Redesigning a nanobody against an Hpt domain-containing protein

The target, an Hpt domain-containing protein: MTRFVDREAALGLLSAVGDDEHRGRFVHDFINLWETRSQRLMKALGIRDFEDADVVCLSIRSSSTMLGAWPLEAIAGMVHTAVKQQDLAGCMTHLARLHEVGRHTCAELLELLESLKPAGSGQSSSEAARR

The starting nanobody, numbered sequentially along its chain: EVQVVESGGGLVQPGGSLRLSCAASGFSGTLRPVAMAWYRQAPGNQHERVAIIFITGRTYYRDSVKGRFTISRDNAKNTGYLQMNSLKSEDTAVYYCATFFLYRRDGYGLYSYWGQGTQVTVSS

A model of the two together, with the target as the first chain:
């Protein structure tokens, strides 16, 4: 599978979150928090605050696991290992990929959320026919 | 305080079996983990997810353990299990249980709680 989000795993979590309104808020909160977490991690590493970097890495790993975002989980794990070793150079070698994977993960979560909308939610049948 | 305790590790010969247990406690009796997972780490290796089971019963496995390992959970006891069959030397690692909670109050927080690990050694 070449996707950034395992759809079956993500659906497993989203079915536990609740109805469509709760799922929408959950996904959008994840996307908003991704930007905050990415910035917080970069700041923490920039001032060599490895304690704060550890907190952020754990947060990224935990949320990635629950949503089936296996590539994000993996790259966050590599950064987290370097953080625990206080290896700033090791952390920095992974940051560009972490950011890229996180952006793709957020995009795929939004796609998944949109795919869960009922067919009759105001969408025309001509949209379905053009697929 | 949420507590996660693993048990069931040990020494076995190749081809043998072990059953790991993961007991989660210290939370409201009606709150249940939305997912439970097993991770493992061997010396010199990255921490890797072995299997995960969601509260809906859906399961996912690392390719190297598919067909040999089975994850399950007992929601009434908040306990997860990993049945490991046809064990190989490559399965030697410390195995960690992780439990994942979703708190709906104040913005849908995701929380994880991890055990201290249980050693599994596959050796002649």
């Amino acid at each position: 599978m070449t996707r950034f989000v395992d759809r079956e795993a993500a659906l497993g979590l989203l079915s536990a979150v609740g109805d469509d309104e709760h799922r929408g808020r959950f996904v959008h909160d994840f996307i908003n928090l991704w930007e905050t977490r990415s910035q917080r991690l970069m700041k923490a590493l920039g001032i060599r605050d490895f304690e704060d970097a550890d907190v952020v890495c754990l947060s990224i790993r935990s949320s990635s696991t629950m949503l089936g975002a296996w590539p994000l989980e993996a790259i966050a794990g590599m950064v987290h290992t370097a953080v625990k070793q206080q290896d700033l150079a090791g952390c920095m070698t992974h940051l560009a990929r972490l950011h890229e994977v996180g952006r793709h993960t957020c995009a795929e979560l939004l796609e998944l959320l949109e795919s869960l909308k009922p067919a009759g939610s105001g969408q025309s049948s001509s949209e379905a026919a053009r697929r | 305080e949420v507590q996660v305790v693993e048990s069931g590790g040990g020494l076995v010969q190749p081809g043998g079996s072990l059953r790991l247990s993961c007991a989660a406690s210290g939370f409201s009796g009606t709150l249940r983990p939305v997912a439970m997972a097993w991770y493992r780490q061997a010396p010199g290796n990255q921490h890797e997810r072995v299997a995960i089971i969601f509260i809906t019963g859906r399961t996912y496995y690392r390719d190297s353990v598919k067909g040999r390992f089975t994850i399950s959970r007992d929601n009434a006891k908040n306990t997860g299990y990993l049945q490991m069959n046809s064990l190989k030397s490559e399965d030697t690692a410390v195995y960690y249980c992780a439990t994942f909670f979703l708190y709906r109050r104040d913005g849908y927080g995701l929380y994880s709680y991890w055990g201290q690990g249980t050693q599994v050694t596959v050796s002649s």

All structures and outcomes here are computed predictions, not measurements.

Trial 1. We begin with Y60F/L110Y. By the model's reckoning, this variant is a stronger binder than its parent sequence, the starting nanobody. In CDR3, Y110 keeps leucine's contacts with target F26, S63 and M66, and its longer side chain also reaches L33 and hydrogen-bonds to R37. In CDR2, F60 gives up hydrogen bonds to the backbone of target E8 and A9, but still lies against both and adds W70. Either change could be responsible, and we carry both forward.

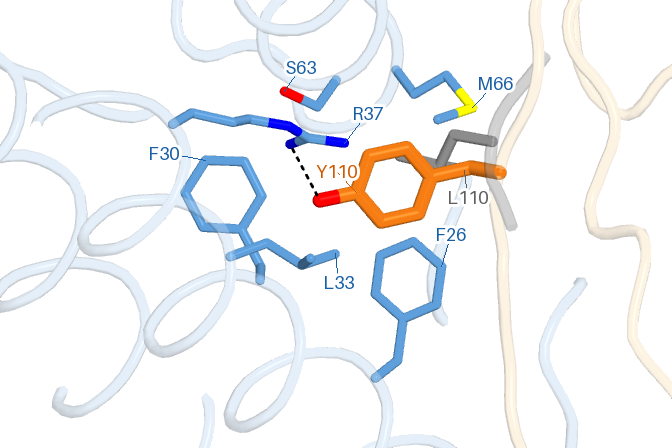
L110Y, with the old side chain in gray, the new one in orange, and target F26, L33, R37, S63 and M66 in blue. Throughout, dashed lines are the polar contacts of just the one model drawn; some don't hold up in repeat predictions, and the text doesn't count them.

Trial 2. Next comes Y110F/S112I, whose predicted affinity is far lower than that of the parent sequence. The model cannot place this variant reliably, so we reason from the old contacts. Both changes remove a hydroxyl, and the likely cost is the hydrogen bonds from binder Y110 to target R37 and from binder S112 to target S62.

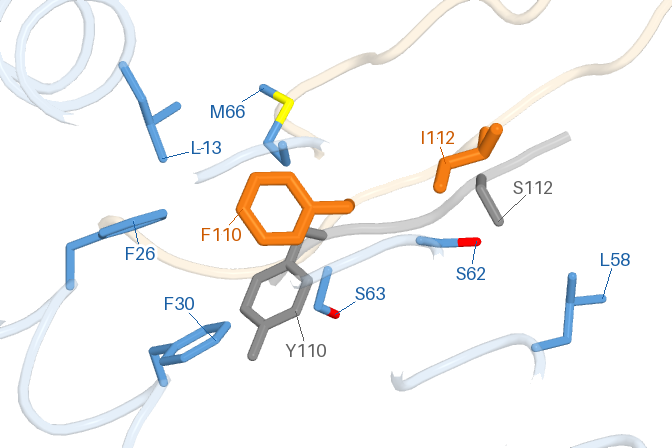
Y110F/S112I beside target F26, S62, S63 and M66.

Trial 3. Bearing F100T/Y110F, the nanobody is predicted to bind far less strongly, again without a dependable structure. In the parent sequence, F100 of CDR3 covers target S62, T65 and M66. Threonine may be too small and polar for that job, though we cannot separate its effect from the loss of the Y110 hydroxyl.

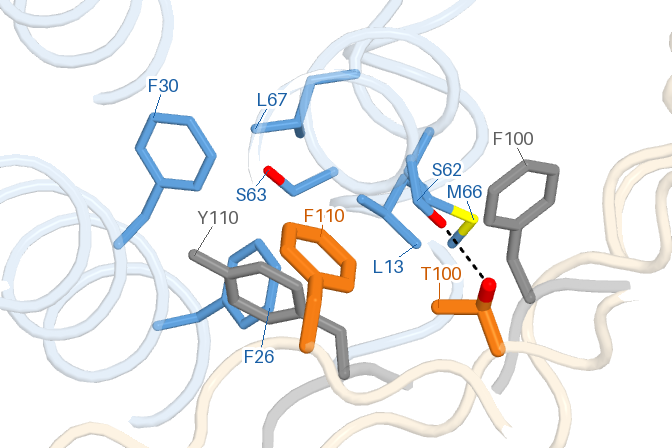
F100T/Y110F with target F26, S62, S63 and M66.

Trial 4. The model rates F100M/Y110I a weaker binder than the parent sequence. M100 touches the same target residues as phenylalanine did, while I110 keeps target F26, S63 and M66 but loses L33 and R37. That shorter reach may explain the decline, which comes despite new contacts from binder R49 to target T65 and from the binder's Y108 backbone to target D29.

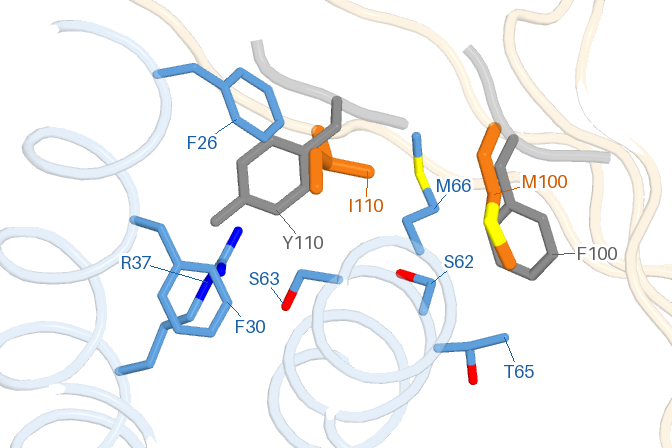
F100M/Y110I among target F26, R37, S62, T65 and M66.

Trial 5. For F60L/Y108T, the computed affinity is far lower. The parent sequence rests F60 on target E8, A9 and W70, and Y108 of CDR3 on target R25. Replacing both rings with smaller side chains plausibly removes useful packing, but the variant's placement is too uncertain to tell.

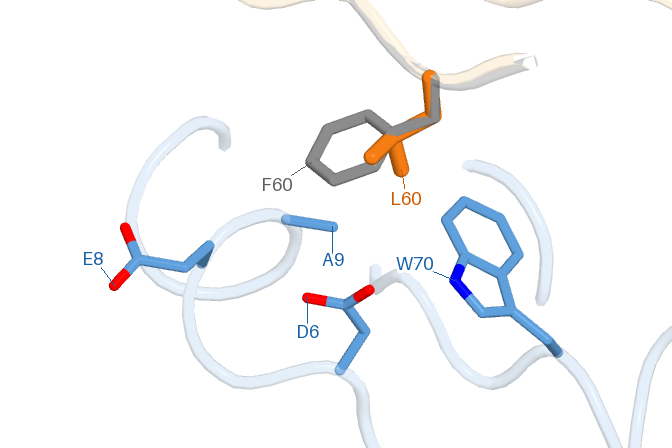
F60L, with the variant laid onto the parent sequence's pose, near target D6, E8, A9 and W70.

Trial 6. With T56L/F100T, the nanobody is expected to bind much less strongly, and no clear binding mode emerges. T56 in CDR2 only grazes target G12 and S15, where a bulkier leucine might not fit. F100T has now appeared in two large drops, which casts suspicion on it without isolating it.

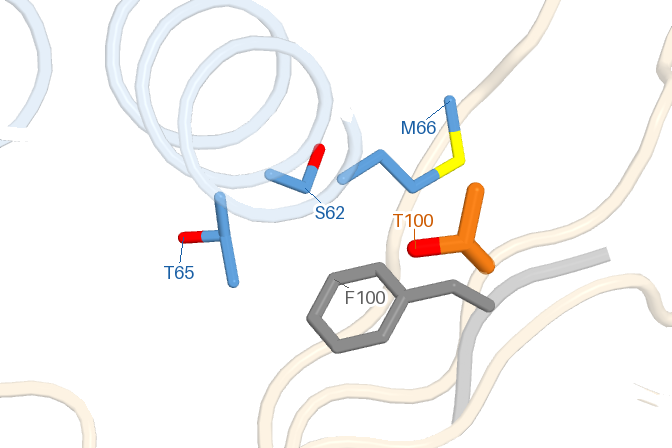
F100T next to target S62, T65 and M66.

Trial 7. Now take R32L/D106E. By the model's reckoning, it is a far stronger binder than the parent sequence. In CDR1, R32 had no stable partner, whereas L32 settles against target A16, a natural nonpolar pairing. Binder D106 only brushed target R25, and E106 makes no lasting contact. The whole nanobody also shifts: its V34 gains target M66, and its I52 and F54 gain target W70, while its Y39, H47 and F60 release target T65, R61 and E8, respectively. The benefit may come from this more hydrophobic fit. Both changes enter the parent sequence.

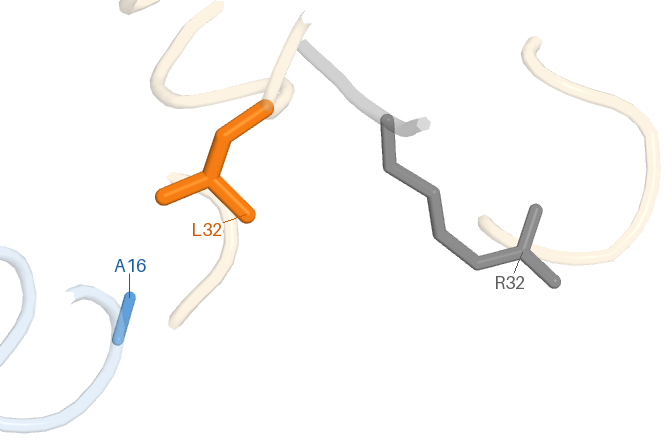
R32L beside target A16, with the old binder laid onto the new pose.

Trial 8. The modelled affinity of L32R/R58I is lower than that of the new parent sequence. Restoring R32 forfeits the contact with target A16. In CDR2, I58 still touches target E8, but cannot form arginine's salt bridges to D6 and E8. Both losses could matter, and a regained hydrogen bond from binder S112 to target S62 does not make up the difference.

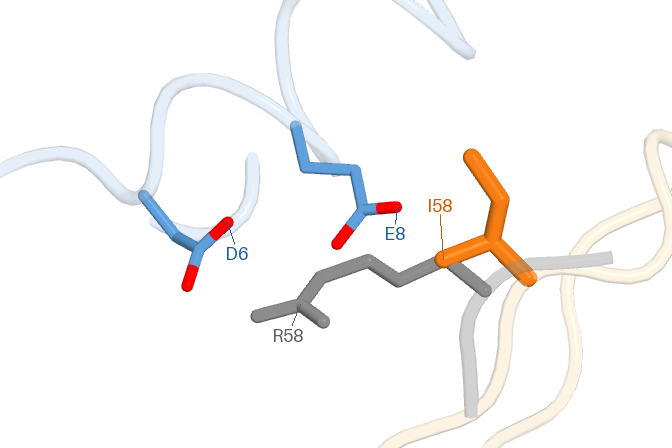
R58I facing target D6 and E8.

Trial 9. Carrying Y108F/Y110W, the nanobody is predicted to bind less strongly. F108 preserves the contacts that tyrosine now makes with target V17 and F26. W110 loses target L33 but spreads onto L13, F30 and L67. The contacts alone do not explain the decline, and they remind us that touching more residues need not mean a better fit.

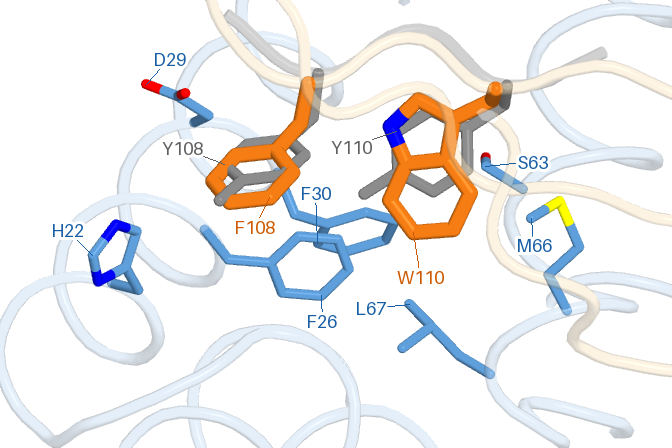
Y108F/Y110W with target F26, F30, S63, M66 and L67.

Trial 10. F54R/R58Y is, in the model's estimate, a far weaker binder, with no trustworthy arrangement on the target. The parent sequence sets F54 of CDR2 against target A9, M66 and W70, a nonpolar patch that probably suits a charged arginine poorly. Tyrosine at binder position 58, meanwhile, lacks the charge to pair with target D6 and E8.

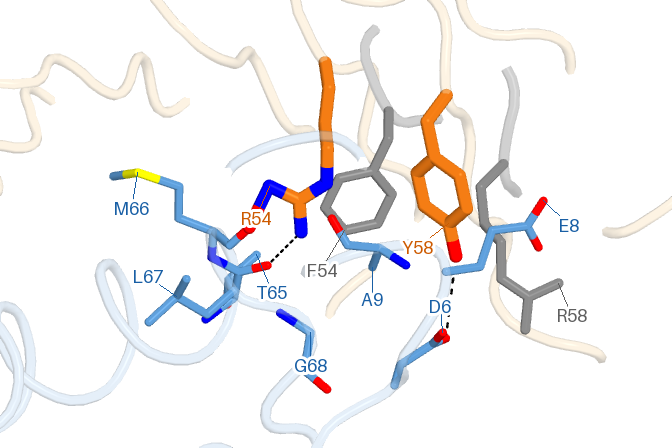
F54R/R58Y near target D6, E8, A9 and M66.

Trial 11. For V34L/S112D, predicted affinity is far lower. Like valine, L34 in CDR1 contacts target L13 and M66, and D112 turns a glancing contact with target S62 into a hydrogen bond. Nothing there accounts for so large a fall. However, binder L102 loses target M66 and binder Y110 loses target L33, so the added bulk or charge may unsettle CDR3.

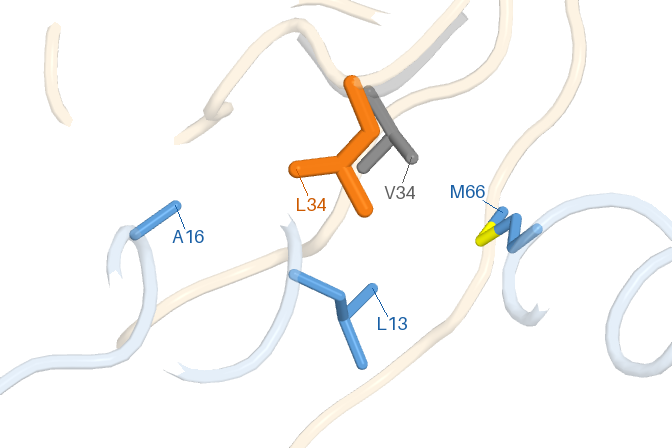
V34L beside target L13, A16 and M66.

Trial 12. Bearing F54S/R58Y, the nanobody is computed to bind less strongly, and it sits differently on the target. The small S54 merely skims target W70 and E73, while Y58 lies against target T65 and W70 in place of the acidic D6 and E8. Losing both the phenylalanine's packing and the salt bridges probably undermines the earlier orientation.

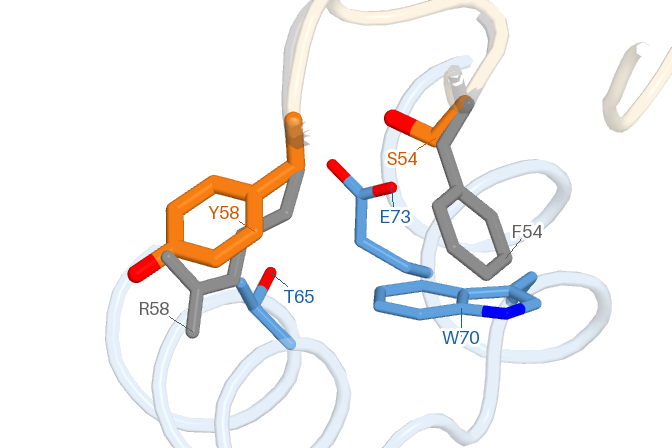
F54S/R58Y with target T65, W70 and E73, the old binder laid onto the new pose.

Trial 13. The model judges L32R/Y110L, which restores two starting residues, a far weaker binder. R32 lets go of target A16, and L110 falls short of target L33. CDR2 loosens too, with I52, T56 and R58 losing their links to target W70, G12 and D6, respectively. This fits the idea that L32 and Y110 contributed to the earlier gains, though their shares remain unknown.

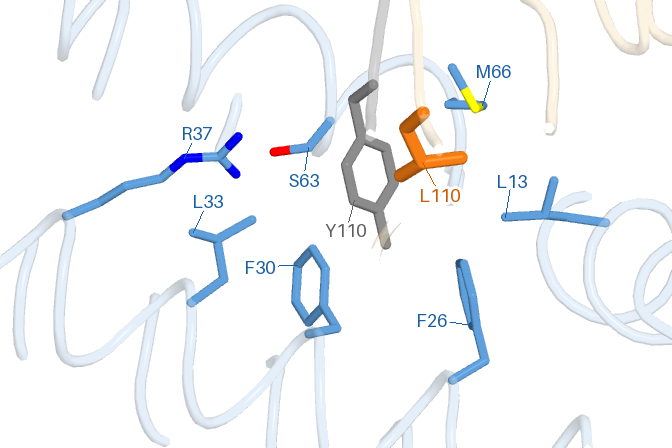
Y110L among target F26, L33, S63 and M66.

Trial 14. The expected affinity of Y108M/Y110H is far below that of the parent sequence. M108 holds target F26 but loses V17, and H110 retains only target M66, giving up F26, L33 and S63. Apparently a flexible methionine and a smaller, polar ring together cannot cover this surface as the tyrosines do.

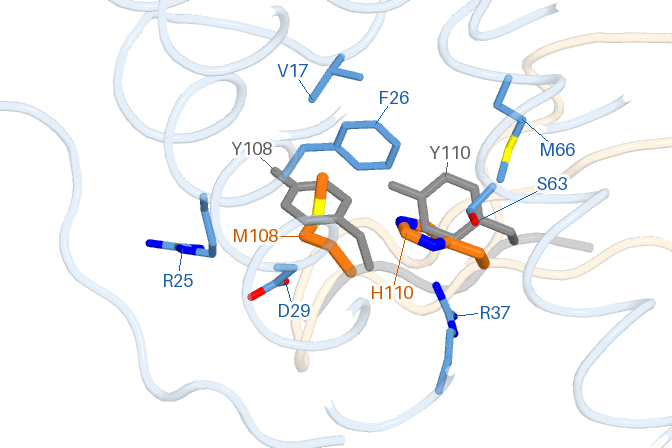
Y108M/Y110H with target V17, F26, S63 and M66.

Trial 15. With L32K/Y110W, the nanobody is predicted to bind far less strongly. Lysine, like arginine, fails to engage target A16, and W110 picks up target F30 but loses L33. The framework's Y39 and H47 gain hydrogen bonds, yet binder V34, F54 and T56 come away from target M66, W70 and G12, respectively. Those polar gains seem a poor trade for the lost packing.

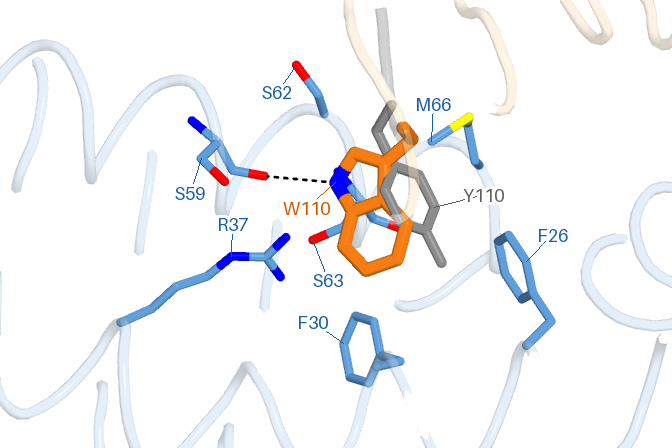
Y110W beside target F26, F30, S63 and M66.

The best design overall is therefore that of trial 7, carrying R32L/Y60F/D106E/L110Y. It is predicted to bind far better than the starting nanobody, with moderate confidence in the modelled interface.

Its sequence: EVQVVESGGGLVQPGGSLRLSCAASGFSGTLLPVAMAWYRQAPGNQHERVAIIFITGRTFYRDSVKGRFTISRDNAKNTGYLQMNSLKSEDTAVYYCATFFLYRREGYGYYSYWGQGTQVTVSS

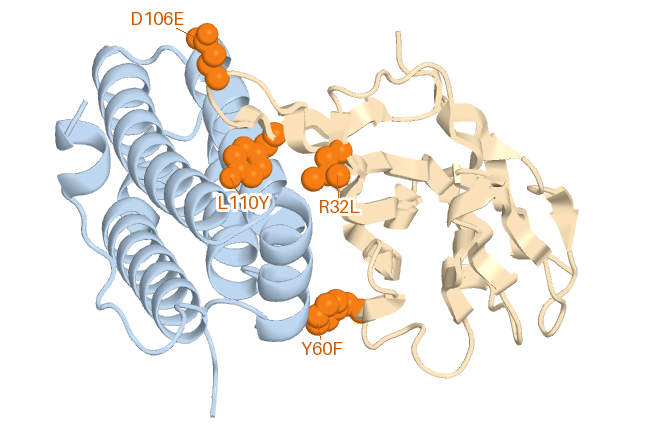
The final complex, with the target in pale blue, the binder in pale orange and the R32L/Y60F/D106E/L110Y side chains as orange spheres.

So what does this target want? Changes always came in pairs, so preferences at single positions are inferences. The predictions favor a largely hydrophobic, aromatic binding face. In CDR3, that means F100 over target T65 and M66, L102 against F26 and M66, and tyrosines at 108 and 110 covering target V17, F26 and L33. In CDR1, they favor leucine at 32 for target A16 and a compact valine at 34 for target L13 and M66. In CDR2, nonpolar I52, F54 and F60 gather around target W70. Positive charge belongs where it has an acidic partner: binder R58 with target D6 and E8, and framework R49, which was never varied, with target E73.

The predictions disfavor designs that put positive charge at binder position 32 or 54, remove it from 58, give up the ring at 100, or replace S112 with isoleucine or aspartate. At 110, they favor keeping tyrosine, since every variant with a smaller or larger side chain there fares worse.